Minibinder design against an OB-fold domain-containing protein from Halobacteria

Target sequence: MSRFPATRCANCGTVYGHRVSVCRECHADEMESHPISGRGTVYATTTIRVPSAKFEGDAPYEVCIVDVGTDEPVRVTARLTDREDPEPGDEVRFVERQNGTIYFEIHG

Starting binder: GPSSIEWKDEERDEDDGLLTVEAKYNGKRYAFIAPLDSSGRSADAHSVDPSPRLSDDERDYLLDAFYDLLGDDYDEDEIVAVTILRLA

Backbone model:
């Protein structure tokens, strides 16, 4: 069970679910590792029908907006590894970040 | 007018991945999801969540506004497609 590799601004404490080199709130450039619980909840889903080059052959595929973490969740856009038809409210867990894409799996 | 779009700050991934921008339009919330392609492939395909709460005119307006927002910040060749998703 993997923790989600969030980042945090060392200056203002804002947490990001994405890789960010400059804080968008205070514009500081001191971003630090901030692993959090890899548990999340699907907030919204959609289908990508026209893939980018690095996902050529995968389309159509499902993309989810996921609220990650337990107390103050961060919202990220991710793919699912196993399920083709996710629904809002589904519980998921973080699997990996690969080539800029965040992957979750349904957590029963 | 009262139909203006309110864009959410700082909702984009700096990686080669998925660009997500949230907006509020006519009291409703939307996500624009665009896969980025650093290889420079160009695409103009558009898709909208099949749970359609948008007329064709509204969809076209929102897409035009999204491309205007991106304008100088993104190379058009990096954006393969745009999906508009109605949020709860």
């Amino acid at each position: 069970m993997s923790r989600f590799p969030a980042t945090r601004c060392a200056n203002c404490g804002t947490v990001y679910g994405h890789r960010v080199s400059v804080c968008r709130e205070c514009h500081a450039d001191e971003m630090e590792s901030h692993p959090i619980s890899g548990r999340g909840t699907v907030y919204a889903t959609t289908t990508i029908r026209v893939p980018s080059a690095k996902f050529e052959g995968d389309a159509p595929y499902e993309v989810c907006i996921v609220d990650v973490g337990t107390d103050e969740p961060v919202r990220v856009t991710a793919r699912l590894t196993d399920r083709e038809d996710p629904e809002p409210g589904d519980e998921v867990r973080f699997v990996e970040r690969q080539n800029g894409t965040i992957y979750f799996e349904i957590h029963g | 007018g009262p139909s203006s779009i309110e864009w959410k700050d700082e909702e984009r991934d700096e990686d080669d991945g998925l660009l997500t921008v949230e907006a509020k339009y006519n009291g409703k919330r939307y996500a624009f999801i665009a896969p980025l392609d650093s290889s420079g492939r160009s695409a103009d395909a558009h898709s909208v969540d099949p749970s359609p709460r948008l007329s064709d005119d509204e969809r076209d307006y929102l897409l035009d506004a999204f491309y205007d927002l991106l304008g100088d910040d993104y190379d058009e060749d990096e954006i393969v497609a745009v999906t508009i998703l109605r949020l709860a």

The structures and the effect of every sequence change are inferred from computer predictions, and none is measured.

1. The D16M variant is set against the starting design, and its predicted binding is superior. The start has no reliably placed complex, whereas the variant docks with Met16, in a binder loop, resting on target Thr77, Ala78 and Thr101. A flexible, nonpolar side chain plausibly suits these small residues better than a carboxylate that is costly to bury. This variant becomes the reference, the best design so far.

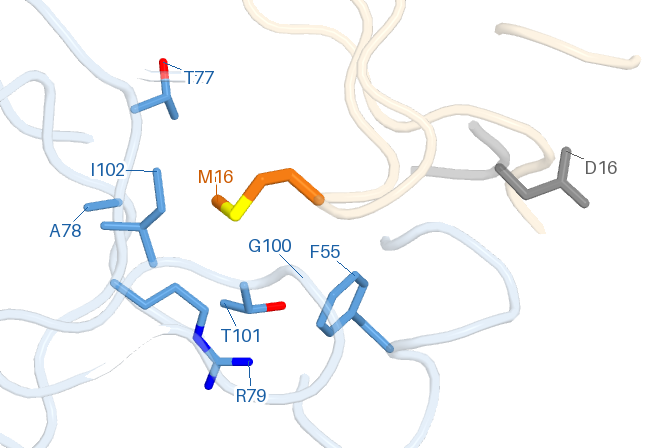
D16M near target Thr77, Ala78 and Thr101, with the old binder laid onto the new pose, the old side chain gray, the new one orange and target residues blue. Each close-up shows one of several predicted models, with close polar atoms joined by dashes; the text goes by what most predictions agree on, which may be fewer bonds.

2. For A31F with L85F, computed binding is essentially unaltered. On binder strand 4, Ala31 only grazes target Ile65, while Phe31 lies against it. On strand 6, Leu85 meets target Thr46, while Phe85 also reaches Ala44, Thr45 and Ile65. The rings cover more of the target's sheet without evident benefit, and neither swap is kept.

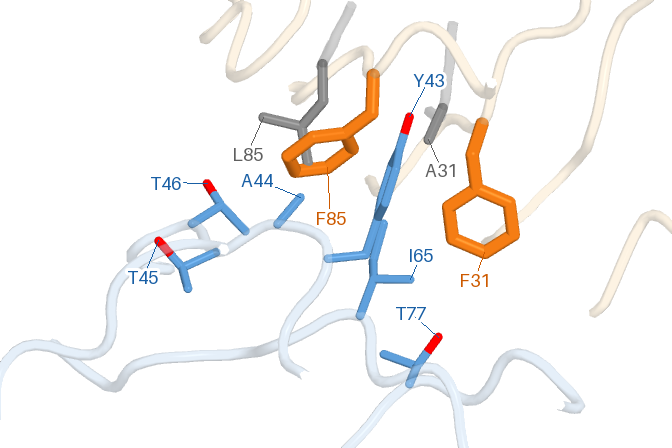
A31F and L85F with target residues Tyr43 to Thr46, Ile65 and Thr77.

3. Taken on its own, P35V appears to favor predicted binding strongly. Pro35, on binder strand 4, contacts target Ile48, Val50 and Pro51; Val35 contacts Ile48, Pro51 and Ser52. Valine suits a strand and restores the backbone NH that proline lacks, so it may seat the binder better against this largely nonpolar patch.

Elsewhere, binder Asp9 forms a salt bridge with target Arg75, and binder Arg29 no longer sits close to that like charge. Binder Asp13 gains a hydrogen bond to target Thr77 and replaces Glu11 against target His18. The benefit may therefore be spread across the interface. P35V joins D16M in the reference.

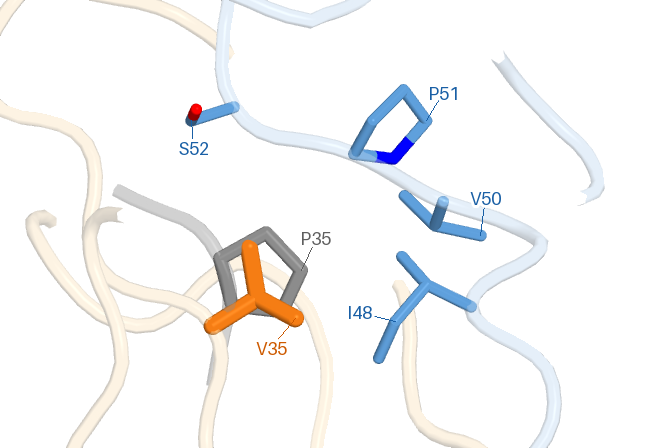
P35V with target Ile48, Val50, Pro51 and Ser52.

4. The modelled effect of E11D with V35T on binding is detrimental. On binder strand 2, Glu11 has a salt bridge to target Arg24, which the shorter Asp11 trades for a hydrogen bond to His18. Thr35 keeps target Pro51 and Ser52 and hydrogen bonds to the Val50 backbone, but leaves Ile48. The bond from binder Asp13 to target Thr77 also goes. Either the shorter acid or the more polar residue at 35 could be responsible, and both are dropped.

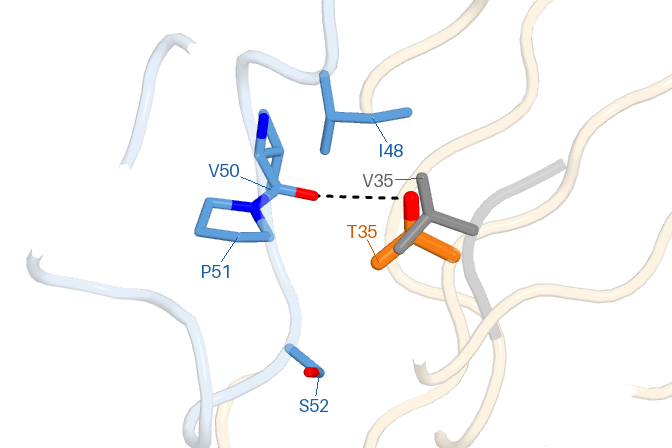
V35T with target Ile48, Val50, Pro51 and Ser52.

5. R12D with M16S, compared with the reference, comes out worse in predicted binding. Binder position 12, on strand 2, only brushes target His18 and Arg24 as either residue. Met16 by now lies across target Phe55, Thr77, Ala78, Arg79 and Thr101, while the small Ser16 merely skims Phe55, Gly100 and Thr101. Binder Asp13 also gives up target Thr77 and pairs with Arg97. Lost methionine packing is the likelier cause, though the swaps are not separated. The reference stands.

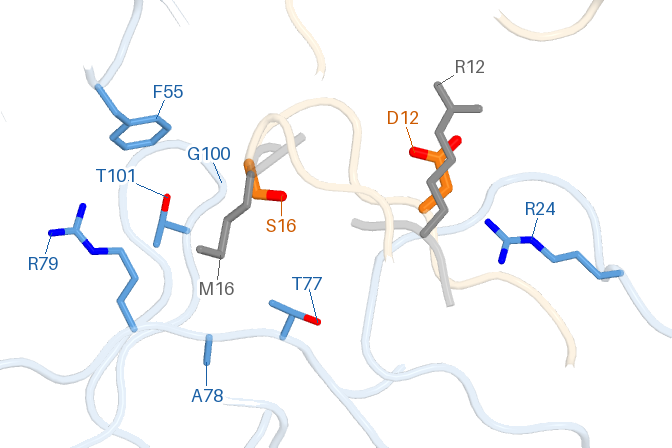
M16S and R12D with target residues including Arg24, Phe55, Thr77, Arg79 and Thr101.

6. Set against the reference, the variant with D13N and V80P is predicted to bind far less well. Asp13, on binder strand 2, touches target His18 and hydrogen bonds to Thr77; Asn13 holds no stable contact. Pro80, on strand 6, loses the light touch of Val80 on target Val50 and Pro51. The salt bridge from binder Asp9 to target Arg75 also disappears, as does the bond from binder Arg41 to the target Pro51 backbone. The neutral amide may be a poorer acceptor, the proline may distort its strand, or both. Neither is kept.

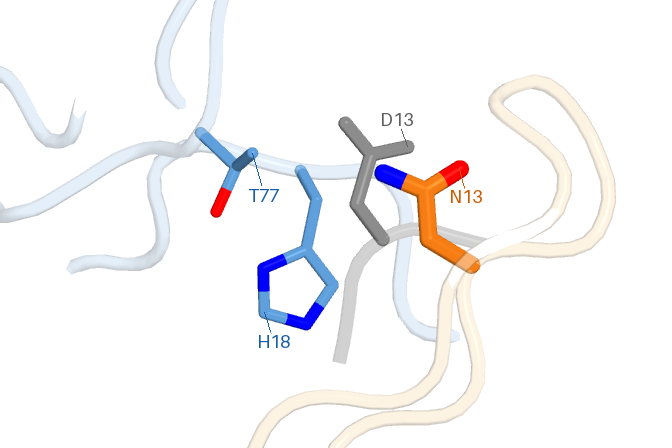
D13N with target His18 and Thr77.

7. For D15Y with G17D, computed binding is tighter. In the binder loop, Tyr15 gives up the salt bridge of Asp15 to target Arg19 but lays its ring on His18, keeping the Gly100 contact and the backbone hydrogen bond to Lys54. At the start of strand 3, Gly17 has no lasting contact, whereas Asp17 hydrogen bonds to target Ser52 and forms a salt bridge with Lys54.

Binder Glu14 adds a backbone bond to target Lys54, and binder Met16 exchanges target Phe55 for Val63, though Asp9 loses its bridge to target Arg75. An aromatic ring by the histidine and an acid by the lysine both make chemical sense, so the credit stays with the pair. Both enter the reference.

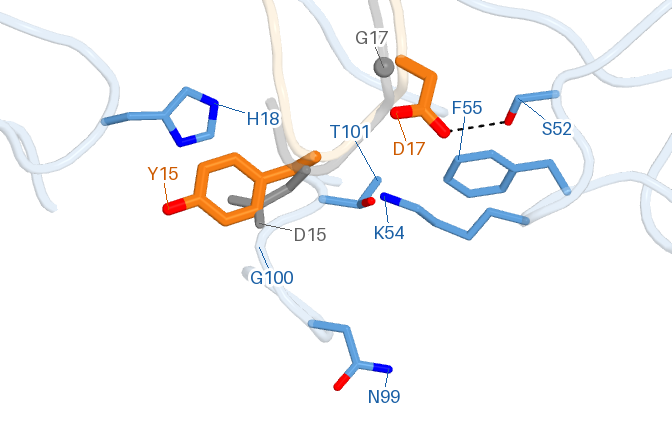
D15Y and G17D with target residues including His18, Ser52, Lys54 and Gly100.

8. On its own, D49E appears neutral for predicted binding. Neither acid at this binder loop position keeps a contact with the target, so the extra methylene has little to act on. Binder Glu22 gains packing on target Tyr43 and binder Glu14 loses its backbone bond to target Lys54, with no net effect. The reference keeps Asp49.

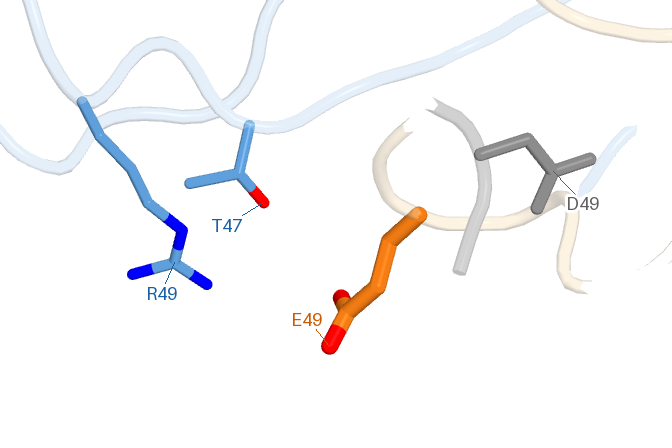
D49E with target Thr47 and Arg49, the old binder laid onto the new pose.

9. The modelled effect of L85I on binding is neutral. In the current pose, either isomer on binder strand 6 only skims target Ala44, Thr45 and Thr46. Together with the earlier phenylalanine, this suggests an edge position that accepts several nonpolar shapes. Leu85 stays.

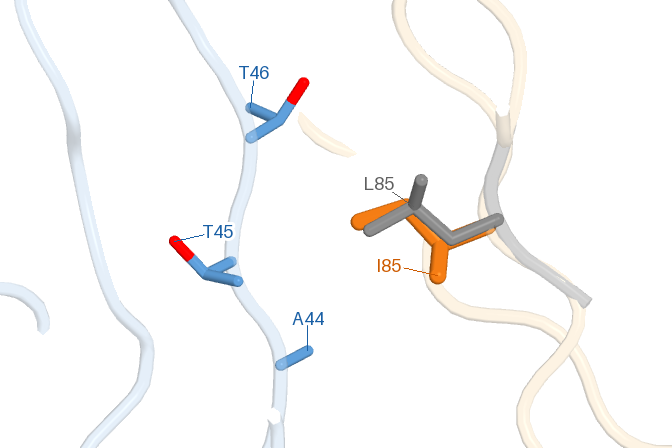
L85I with target Ala44, Thr45 and Thr46.

10. I33H, compared with the reference, comes out far worse in predicted binding. Ile33, on binder strand 4, sits against target Thr46 and Ile65; with His33, the binder can no longer be placed reliably. A flat, polar ring probably cannot fill the space of a branched hydrocarbon, and burying its nitrogens without partners would be costly. Ile33 is retained.

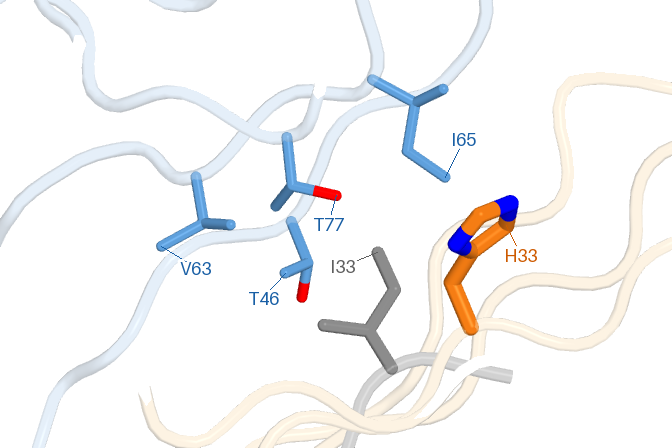
I33H with target Thr46, Val63, Ile65 and Thr77.

11. The L36Q variant is set against the reference, and its predicted binding is inferior. Both leucine and glutamine, on binder strand 4, make only glancing contact with target Ser52, so the contacts do not explain the loss. Leu36 may support the binder's own structure next to Val35, and it is kept.

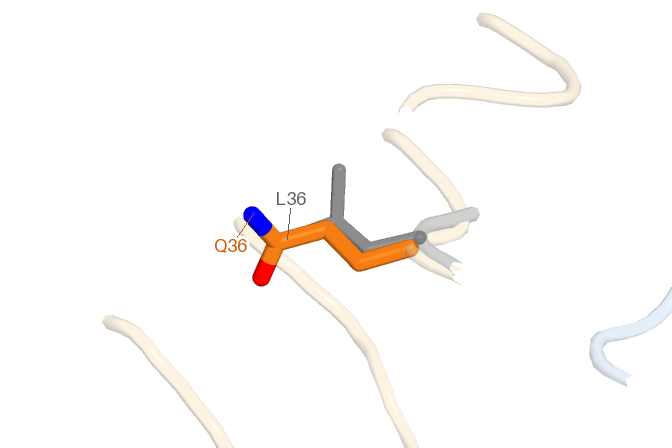
L36Q, with no target residue close enough to be drawn.

12. For R29I with R41V, computed binding is about the same. Arg29, on binder strand 4, hydrogen bonds to target Tyr43, which Ile29 scarcely reaches. Arg41, in a loop, bonds to the target Pro51 backbone, while Val41 has no stable contact. Meanwhile binder Asp9 regains its salt bridge to target Arg75, and binder Leu87 settles on target Ala44. The arginine bonds seem either minor or offset by these gains. The reference is unchanged.

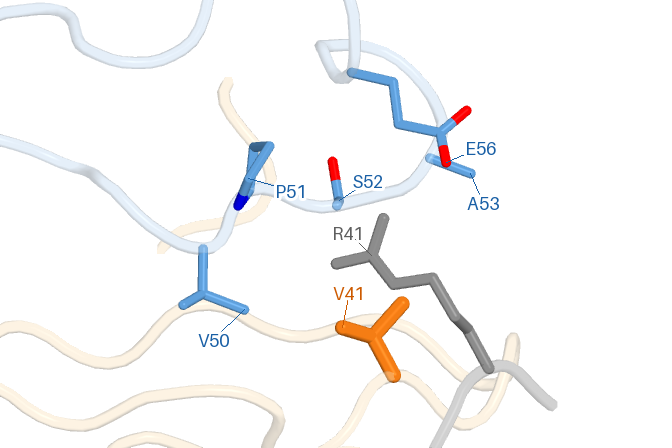
R41V with target Val50, Pro51, Ser52, Ala53 and Glu56.

13. Taken alone, V35L appears to disfavor predicted binding strongly. Leu35 leaves the site that Val35 occupies on target Ile48, Pro51 and Ser52 and meets Phe55 instead, as the whole binder shifts. Binder Glu11, Asp13 and Glu14 lose their bonds to target Arg24, Thr77 and Lys54, respectively, and new contacts at target His18 and Gly100 do not compensate. Leucine branches one carbon farther from the backbone, which suggests that the site demands a particular shape as well as nonpolar character. Val35 stays.

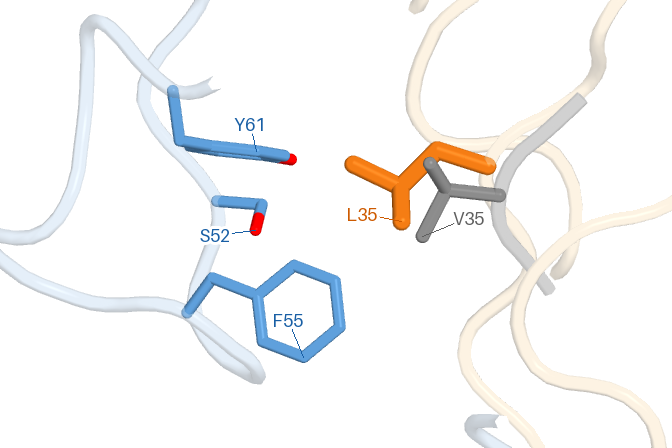
V35L with target Ser52, Phe55 and Tyr61, the old binder laid onto the new pose.

14. The modelled effect of Y15D with V35A on binding is detrimental. Restoring Asp15 in the binder loop preserves the backbone bond to target Lys54 and the Gly100 contact, but removes the packing on His18. Ala35 only grazes target Val50, apparently too short to cover Ile48, Pro51 and Ser52. Both swaps remove packing, so the loss cannot be assigned to either one. Both are dropped.

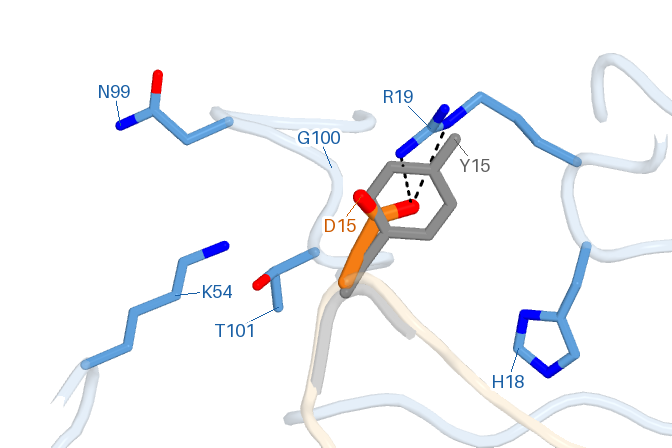
Y15D with target residues including His18, Arg19, Lys54 and Gly100.

15. R12Y, compared with the reference, comes out equivalent in predicted binding. Neither side chain at this strand 2 position engages the target in the current pose, which probably explains why a charge can give way to a ring. Binder Ala81 picks up target Val50 while binder Leu18 loses target Thr77. Arg12 remains.

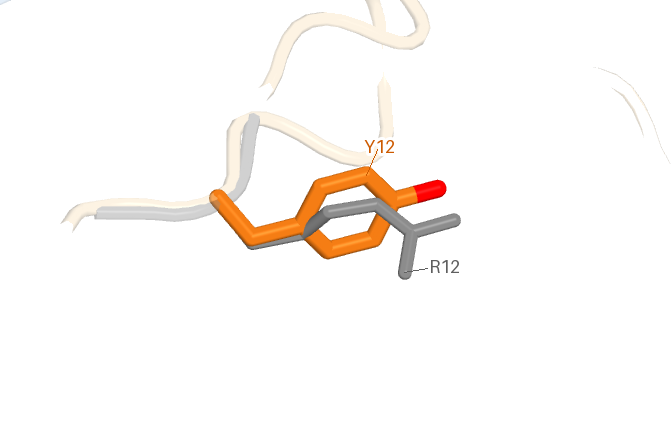
R12Y, with no target residue near enough to be drawn.

16. Set against the reference, the V35I variant is indistinguishable in predicted binding. Ile35 covers the same target residues as Val35: Ile48, Pro51 and Ser52. Isoleucine has the same size as leucine but shares valine's branch at the beta carbon, supporting the inference that branch position matters here. With nothing gained, the reference keeps Val35.

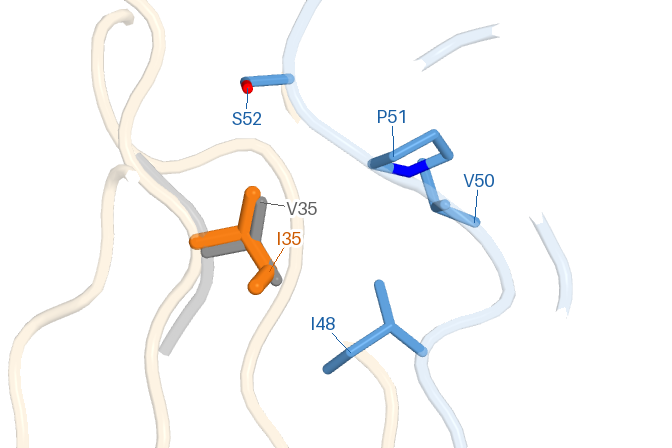
V35I with target Ile48, Val50, Pro51 and Ser52.

17. For D13G, computed binding is much weaker. Asp13, on binder strand 2, both touches and hydrogen bonds to target Thr77, while Gly13 only brushes His18. The binder shifts: Glu14 and Tyr15 lose their backbone bonds to target Lys54, and Tyr15 leaves target His18. A new bond from binder Thr20 to target Thr77 does not make up for this. The aspartate probably positions the adjoining loop, although glycine's flexibility may add to the damage. Asp13 is retained.

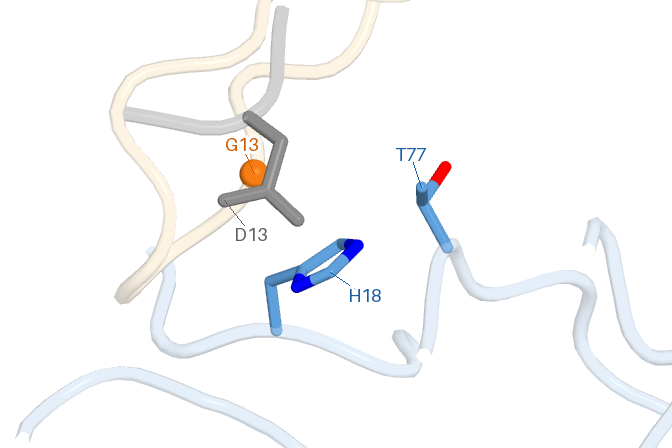
D13G with target His18 and Thr77.

18. On its own, D37L appears to disfavor predicted binding. Asp37, in a binder loop, rests against target Ser52, and Leu37 makes no lasting contact. A short polar residue may suit this loop and the neighboring serine better than a bulky nonpolar one. The swap is not kept.

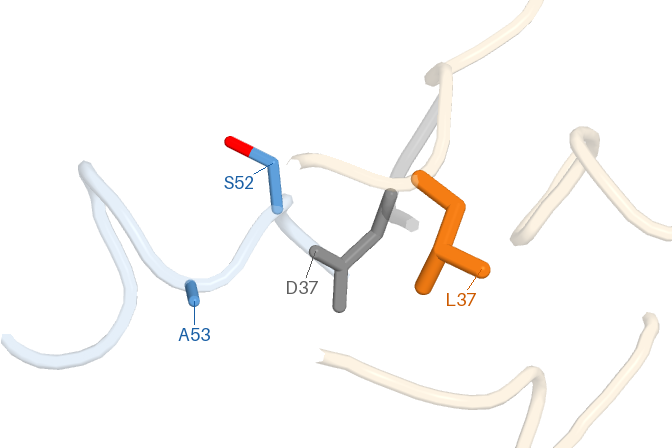
D37L with target Ser52 and Ala53.

The best design overall is the variant from paragraph 7, carrying D15Y, D16M, G17D and P35V. Its interface is modelled with confidence, and its predicted binding is far better than that of the start.

Final binder: GPSSIEWKDEERDEYMDLLTVEAKYNGKRYAFIAVLDSSGRSADAHSVDPSPRLSDDERDYLLDAFYDLLGDDYDEDEIVAVTILRLA

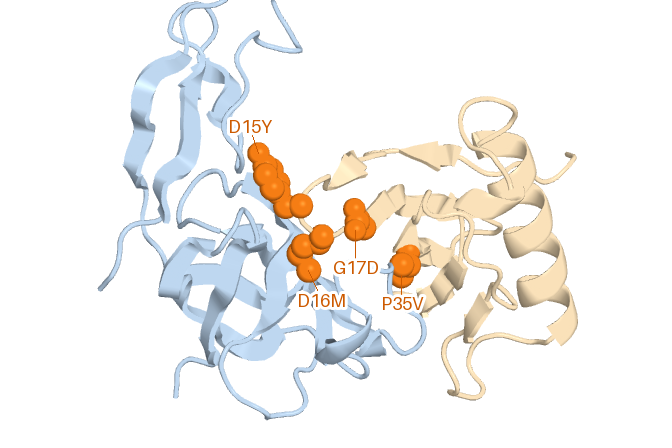
The final complex, with the target pale blue, the binder pale orange and the side chains that differ from the start shown as orange spheres.

Against this target, the predictions favor closely fitted nonpolar side chains on binder strand 4: isoleucine at 33 against target Thr46 and Ile65, and valine or isoleucine at 35 against target Ile48, Pro51 and Ser52. They also favor a well-anchored stretch from binder position 13 to 17. Asp13 bonds to target Thr77, and Met16 spreads over target Val63, Thr77, Ala78, Arg79 and Thr101. Tyr15 on target His18 and Asp17 beside target Ser52 and Lys54 are supported as a pair. Binder Leu36 and Asp37 are worth keeping, as perhaps is Glu11 for its salt bridge to target Arg24.

The predictions argue against histidine at binder position 33, proline or leucine at 35, glycine at 13, glutamine at 36 and leucine at 37. Serine at 16, threonine or alanine at 35, asparagine at 13 and proline at 80 are suspect, though each is tested only alongside another swap. Binder positions 12, 29, 31, 41, 49 and 85 tolerate the swaps tried, alone or in pairs, but yield no predicted gain.